The surface this binder covers is a largely hydrophobic patch on an antibiotic biosynthesis monooxygenase from Actinomycetota. Helices supply leucines and methionines, a strand offers more nonpolar side chains and a glutamate, and the loop leading into that strand runs through alanine, glycine and proline. The binder is a nanobody of 117 residues.

Target sequence: MQAMSKTAVLAKLPIKPDAKDTFIDAFGAMLDAVESEEGTEIYILNWGQNDDENTAYIYELYTDGDALAVHSGSDAMKALMGALGGVMAGAPELVMLTPAVGKGL

Starting binder sequence: EVQLVESGGGLVQPGRSLTLSCAASGSISIFDTMGWYRQAPGKQRELVAAIALFFTFYADSVKGRFTISRDNAKNSIYLQMNSLRPEDTALYYCARRELGPGAPEYWGQGTQVTVSS

Predicted structure:
Amino acid sequence: MQAMSKTAVLAKLPIKPDAKDTFIDAFGAMLDAVESEEGTEIYILNWGQNDDENTAYIYELYTDGDALAVHSGSDAMKALMGALGGVMAGAPELVMLTPAVGKGL
Amino acid sequence: EVQLVESGGGLVQPGRSLTLSCAASGSISIFDTMGWYRQAPGKQRELVAAIALFFTFYADSVKGRFTISRDNAKNSIYLQMNSLRPEDTALYYCARRELGPGAPEYWGQGTQVTVSS
């Protein structure tokens, strides 16, 4: 079933405290680009709370693995990568997830 | 199980370049966080560069001089080191971090880089 093939990603990106505004601006361009990506169903930037407030957590939901591949290879992704060169405070981490149940699926 | 094998180290003069390679014997996903670490004599091991998908991180001491990259067809990651300085002298390790917080769980044996006149 096509819903059973959905893929989610949680990206954890440590951001330098003085670069959060720069990151948000760069992320805005990605948001514009994903509006036309039919297979990108959710794409939300969250900040951690308390001692984790400079970590960006991006929750991403894709129709399937092909949709993830389209997003990952996009020009908008390359542009975001370029903008990230000066804002990262540590190693990026990605968690691949299989959506199971939930509101919004 | 993943085995990581580094290569490409050597003795070079300051200002020169080297490319380090890390070949994995098992399958690695482009979503795994792969990294290059280094340890100079008498110092703690430090993260030099990391990559997950297209996201990269570089330590401030190497930013602009070093570039991490991945070749999925060869199941390998690379570290291009330009404008090498004596301070870059260290044993360089390739490492893989599994999901979750913490230190990498898989390490290579290391390849020595020596930058000296």

All structures and binding outcomes here come from computational prediction, and none is measured. Residues are numbered sequentially along each chain, without an antibody numbering scheme. Each mutant makes one swap in the current lead, the best design so far, and is compared with it.

## Phe57Glu

In the binder's CDR2, Phe57 lies against the target loop of Met88, Ala89, Gly90 and Ala91. Would Phe57Glu count as an affinity-maturing swap?

No, it erodes predicted affinity. The mutant has no reliable pose, so its contacts cannot be read. A flat ring probably suits this loop of mostly small residues, whereas glutamate brings less surface and a charge with no partner there.

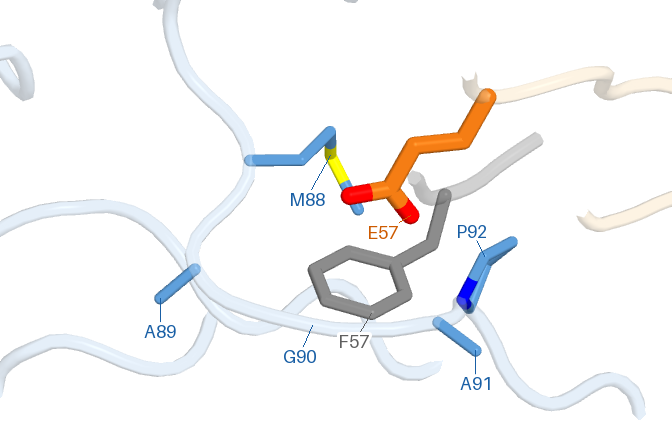
Phe57Glu beside target Met88 through Pro92, with the old side chain in gray, the new one in orange and the target's residues in blue. Here and below, any dashes link polar atoms that lie close in one sampled model; the text goes by what most predictions agree on, which may be fewer bonds.

## Arg97Glu

Arg97, in the binder's CDR3, rests against target Glu93 and forms a salt bridge with it. Would Arg97Glu outcompete the current lead for the target?

No, it is predicted to lose, and its placement on the target becomes uncertain. The likely cause is that reversing the charge removes the salt bridge and sets two carboxylates facing each other.

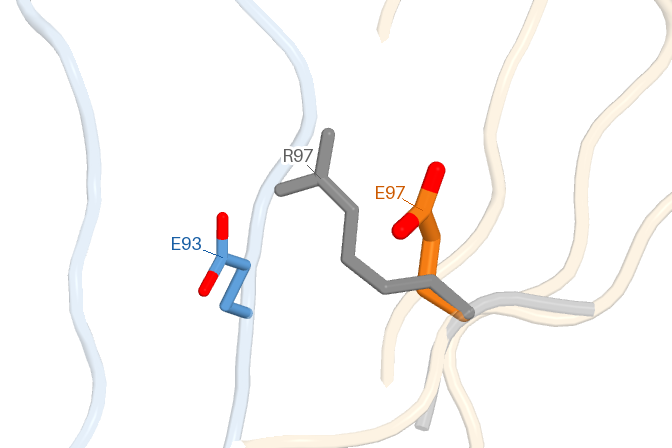
Arg97Glu shown with target Glu93.

## Phe57Gly

Glycine removes the whole side chain that binder Phe57 lays across target Met88 through Ala91. If you ordered Phe57Gly, should you expect it to bind better or worse than the current lead?

Worse; predicted binding drops, and no dependable pose emerges. This swap adds no charge, which suggests that losing the ring is costly in itself, although glycine may also loosen the backbone.

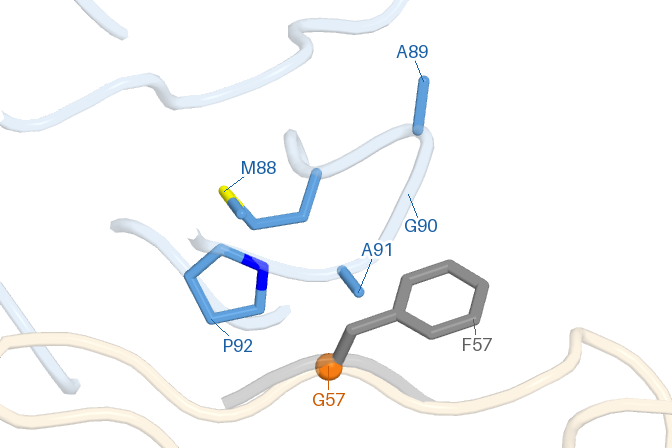
Phe57Gly next to the target loop from Met88 to Pro92.

## Ala52Tyr

The methyl group of Ala52, in the binder's CDR2, meets target Pro92 and Leu94. Does Ala52Tyr represent an improvement in binding?

No, it is a predicted regression. The mutant cannot be placed with confidence. Alanine sits where the target's loop becomes a strand, and there is probably too little room for a tyrosine ring.

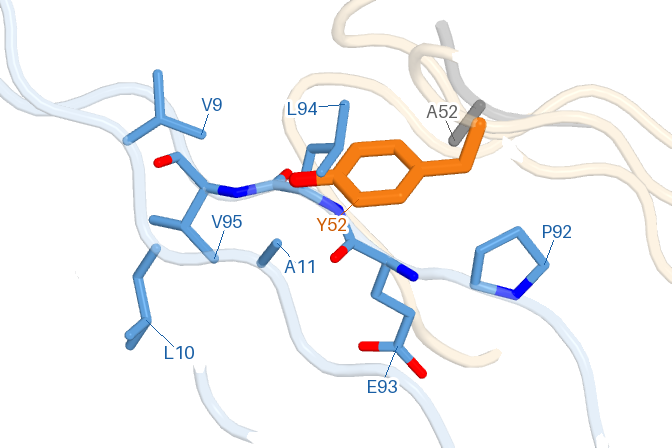
Ala52Tyr with target Val9 through Ala11 and Pro92 through Val95.

## Phe55Arg

Binder Phe55, also in CDR2, nestles among target Leu13, Met77, Leu84, Pro92 and Leu94. What is the effect of Phe55Arg on binding?

Negative, by prediction. No trustworthy bound arrangement is found, and the starting design remains the current lead. These target residues form a nonpolar pocket, where arginine would presumably shed water without finding anything to balance its charge.

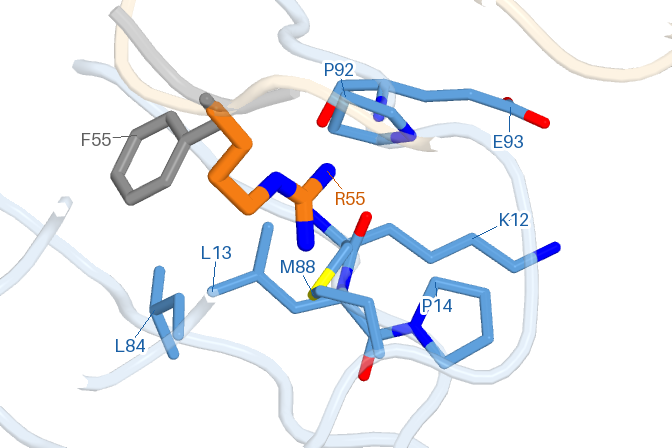
Phe55Arg among target residues including Leu13, Leu84, Met88 and Pro92.

## Leu99Ala

Leu99, in the binder's CDR3, leans on the target strand at Leu94 and Val95. Would Leu99Ala be considered an affinity-maturing change?

Yes, predicted affinity rises, and this mutant becomes the current lead. Ala99 only grazes target Leu94, so the contacts do not explain the gain. One possibility is that a smaller side chain lets CDR3 settle against the strand with less strain.

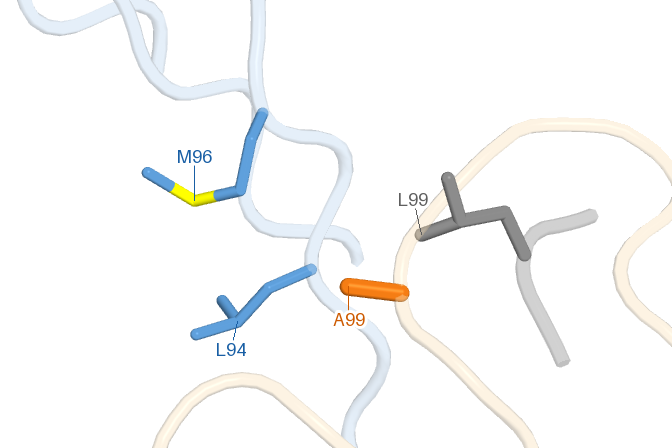
Leu99Ala near target Leu94 and Met96.

## Thr56Leu

Thr56, in the binder's CDR2, makes only glancing contact with target Met88. Would Thr56Leu outcompete the current lead?

Plausibly not; the two look evenly matched in the prediction, and threonine stays. Leu56 likewise just brushes Met88. Its extra hydrophobic surface appears to find nothing new to cover.

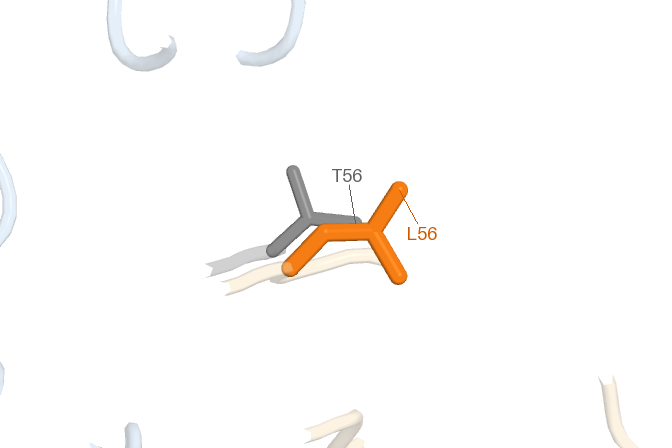
Thr56Leu, with no target residue near enough to be drawn.

## Phe57Asn

In the current lead, binder Phe57 covers target Met88, Ala89 and Gly90. Does Phe57Asn bind the target better or worse?

Far worse; predicted binding drops steeply, leaving no credible pose. Asparagine is neutral, but its small polar amide is probably a poor substitute for a broad ring lying along the loop's backbone.

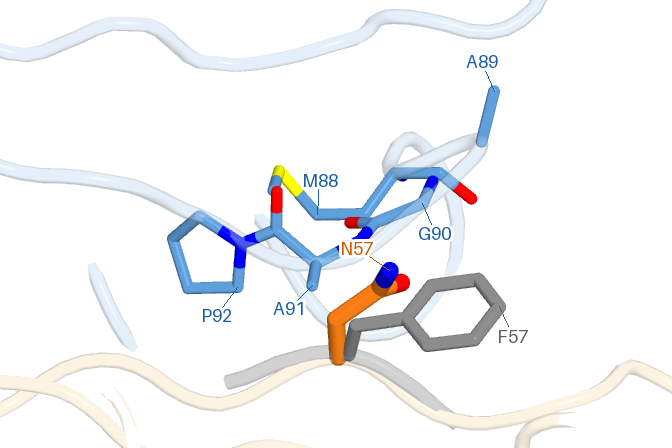
Phe57Asn alongside target Met88 through Pro92.

## Leu53Gly

Leu53, in the binder's CDR2, sits against target Leu94. Does Leu53Gly improve binding?

No; modelled binding is neither better nor worse, and leucine is kept. Gly53 hardly reaches Leu94, and binder Phe54 loses contact with target Met77, while binder Lys63 gains a hydrogen bond to the backbone of target Gly85. These changes may cancel, or the leucine may simply contribute little.

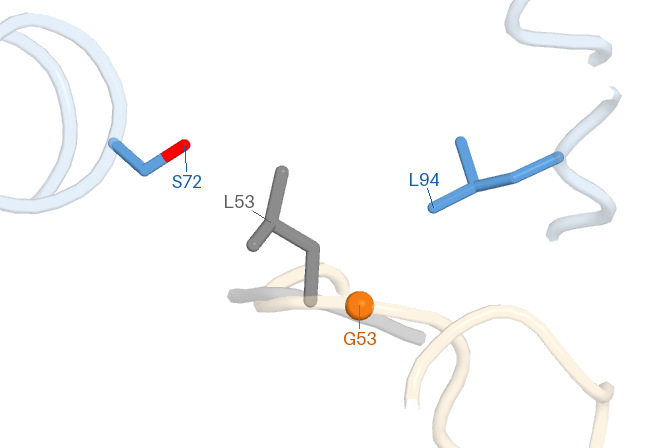
Leu53Gly with target Ser72 and Leu94.

## Phe57Val

Valine puts a short, branched hydrocarbon where binder Phe57 meets target Met88, Ala89 and Gly90. What is the effect of Phe57Val on binding?

Strongly negative, according to the prediction. The mutant has no well-defined position on the target. Being nonpolar seems insufficient here, perhaps because valine is too short to span the loop.

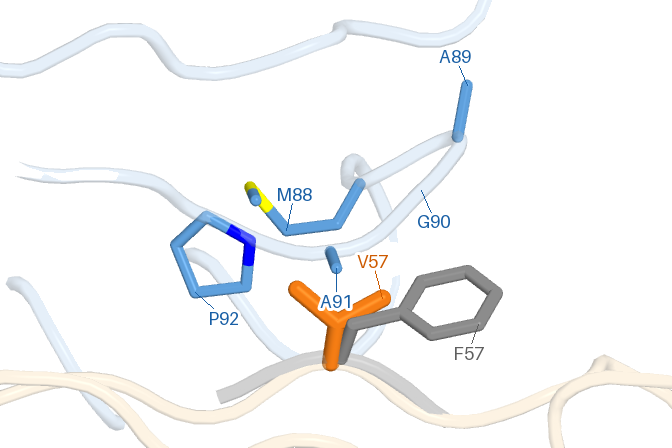
Phe57Val facing target Met88 through Pro92.

## Phe31Asn

Phe31, in the binder's CDR1, bridges target Leu68 on a helix and Leu94 and Met96 on the strand. Would Phe31Asn mature the binder's affinity?

No, computed affinity falls. Asn31 keeps only the Met96 contact, and a new hydrogen bond from binder Lys63 to the backbone of target Gly85 does not make up the difference. Asparagine is probably too small and polar for this hydrophobic cluster.

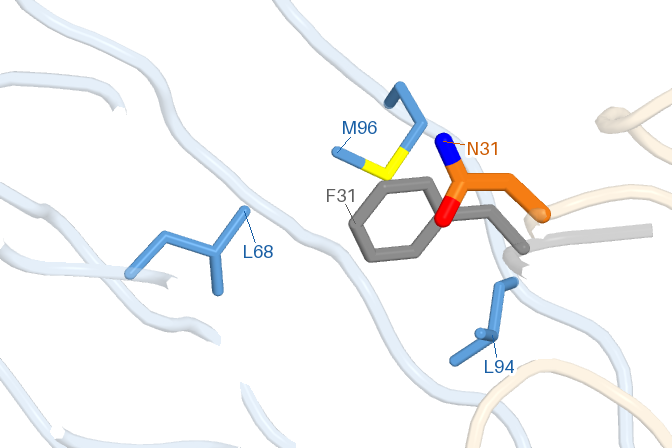
Phe31Asn with target Leu68, Leu94 and Met96.

## Phe57Ile

Isoleucine, one carbon larger than valine, replaces the binder ring resting on target Met88, Ala89 and Gly90. Would Phe57Ile outcompete the current lead?

No, it is expected to lose by a wide margin, and its pose is unresolved. Together with the valine result, this suggests that shape matters: a side chain that branches near the backbone cannot offer the loop a flat face.

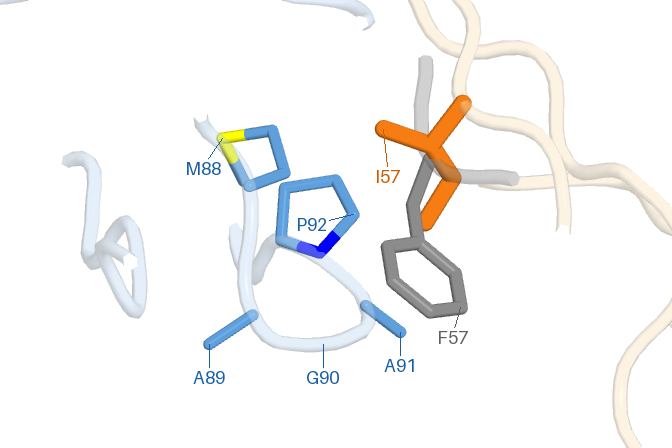
Phe57Ile beside the target loop spanning Met88 to Pro92.

## Phe31Leu

Leucine keeps a hydrophobic side chain where binder Phe31 touches target Leu68, Leu94 and Met96. Would Phe31Leu bind better or worse than the current lead?

Worse; modelled binding declines. Leu31 holds on to Leu94 and Met96 but loses Leu68, while binder Lys63 again gains a hydrogen bond to the backbone of target Gly85. Phenylalanine's longer reach is probably what lets one residue engage both helix and strand.

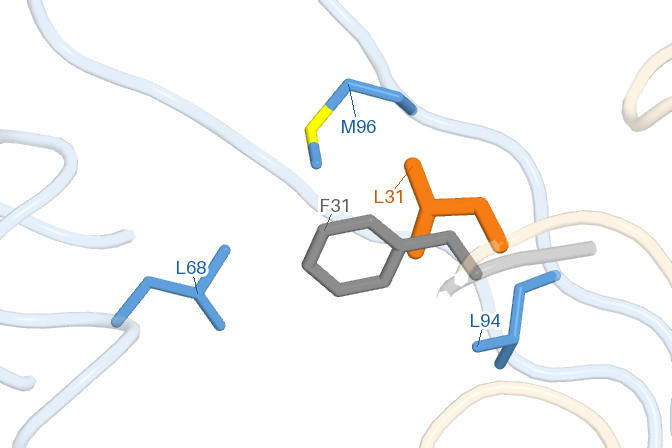
Phe31Leu beside target Leu68, Leu94 and Met96.

## Arg97Ser

Serine puts a short, neutral side chain where binder Arg97 pairs with target Glu93. Is Arg97Ser an improvement?

No, it is a large predicted regression, with no convincing pose. Since serine introduces no repelling charge, the result suggests that arginine's reach and salt bridge are valuable in their own right.

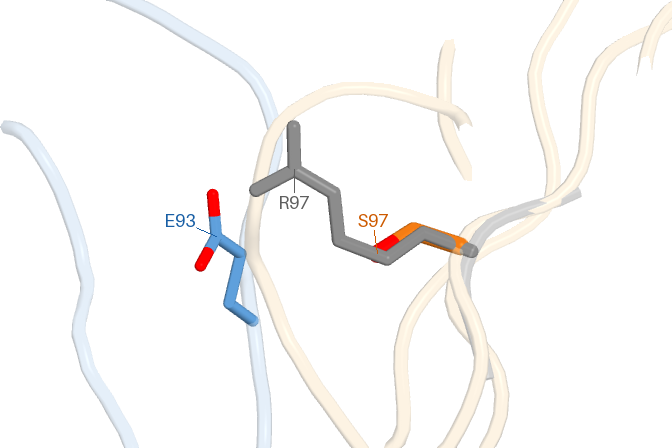
Arg97Ser opposite target Glu93.

## Phe57Tyr

Tyrosine adds a hydroxyl to the binder ring that covers target Met88, Ala89 and Gly90. How does Phe57Tyr affect binding?

The predicted effect is neutral, so the current lead keeps phenylalanine. Tyr57 touches the same three residues. Set beside the losses with glutamate, glycine, asparagine, valine and isoleucine, this points to the aromatic ring as the feature the loop needs.

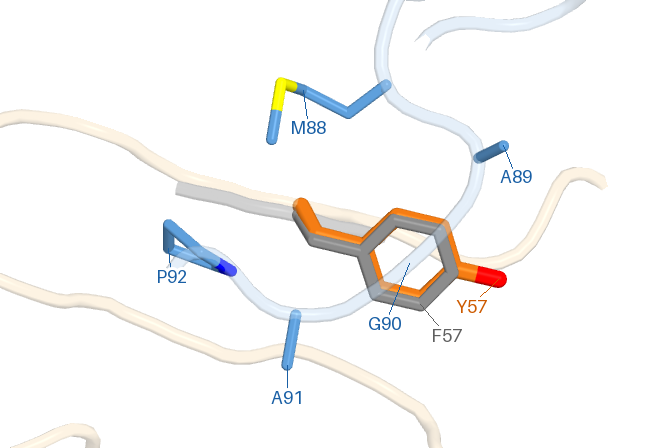
Phe57Tyr shown with target Met88 through Pro92.

## Phe31Asp

Aspartate brings a negative charge to the place where binder Phe31 meets target Leu68, Leu94 and Met96. Would Phe31Asp count as affinity maturation?

No, it sharply erodes predicted affinity. Unlike the asparagine and leucine mutants, this one cannot be reliably positioned. Aspartate is about the size of asparagine, so the added penalty probably comes from pressing a charge against nonpolar side chains.

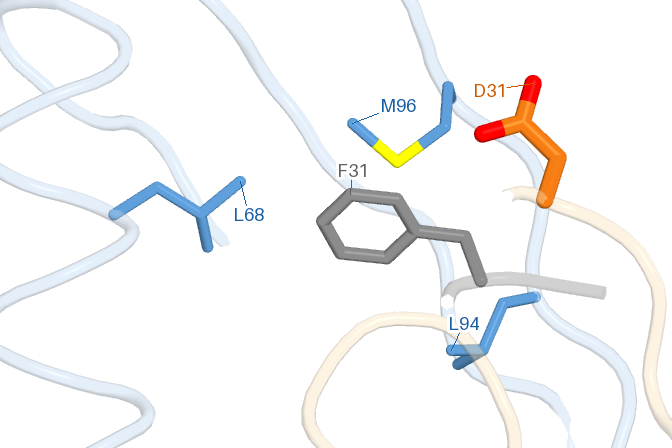
Phe31Asp near target Leu68, Leu94 and Met96.

## Phe54Val

Phe54, in the binder's CDR2, lies on the helical side of the site, against target Ser72, Gly73, Met77 and Met81. Would Phe54Val outcompete the current lead?

Yes, the prediction suggests it would, and it becomes the current lead, carrying Ala99 along. Val54 retains only the two methionine contacts. Nearby, binder Leu53 gains target Met77, and binder Phe55 loses target Leu94. The smaller side chain may let CDR2 seat more comfortably against the helices, though the contacts alone do not establish this.

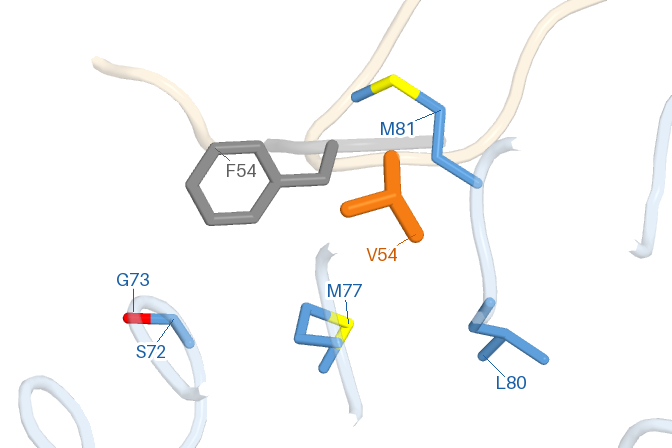
Phe54Val with target Ser72, Gly73, Met77, Leu80 and Met81.

## Thr56Ile

Binder Thr56 still only skims target Met88. If you ordered Thr56Ile, should you expect better or worse binding than from the current lead?

Better; predicted binding improves, and the swap is kept. Ile56 rests against target Met81. Isoleucine branches at the same carbon as threonine, so it may preserve the local backbone shape while adding nonpolar contact. Leucine branches farther out and makes no predicted difference, but that comparison has Phe54 in place, so the neighbouring swap could also matter.

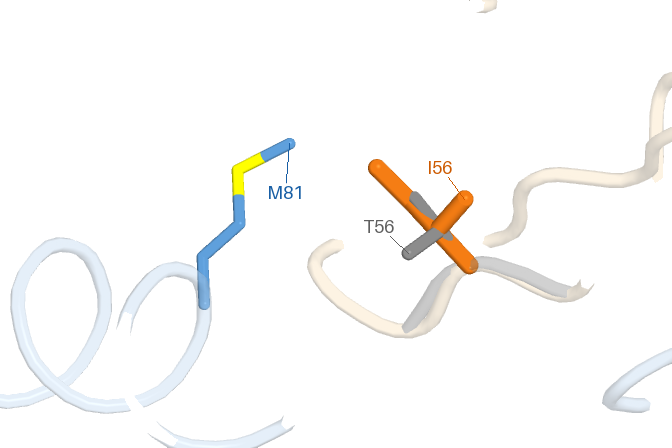
Thr56Ile next to target Met81.

## What the target wants from a binder

The best design overall carries Leu99Ala, Phe54Val and Thr56Ile. It is predicted to bind far better than the starting design, and its interface is modelled with moderate confidence.

Final binder sequence: EVQLVESGGGLVQPGRSLTLSCAASGSISIFDTMGWYRQAPGKQRELVAAIALVFIFYADSVKGRFTISRDNAKNSIYLQMNSLRPEDTALYYCARREAGPGAPEYWGQGTQVTVSS

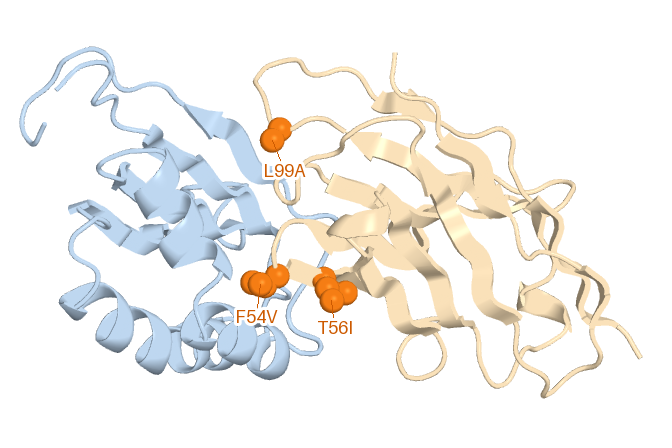
The whole final complex, with the target in pale blue, the binder in pale orange and the side chains that differ from the start as orange spheres.

The predictions favor a binder built around three aromatic rings and an arginine. Binder Phe31 spans target Leu68, Ser72, Leu94 and Met96, and even leucine falls short there. Binder Phe55 fills a pocket lined in the final design by target Leu13, Phe27, Leu80, Leu84 and Pro92, although arginine is the only alternative tried. Binder position 57 calls for phenylalanine or tyrosine over target Met88 through Gly90, and binder Arg97 supplies a long, positive partner for target Glu93.

Two other polar contacts appear in both the starting and final designs but are untested: a hydrogen bond from binder Thr33 to the backbone of target Pro92, and a salt bridge from binder Asp60 to target Lys16.

Around these anchors, the predictions favor compact nonpolar side chains on the binder: alanine at 52 and 99, valine at 54 and, alongside that valine, isoleucine at 56. Position 53 tolerates losing its side chain. They disfavor charges against the hydrophobic patches, nonaromatic replacements at 31 and 57, a bulky ring at 52, and giving up the salt bridge at 97.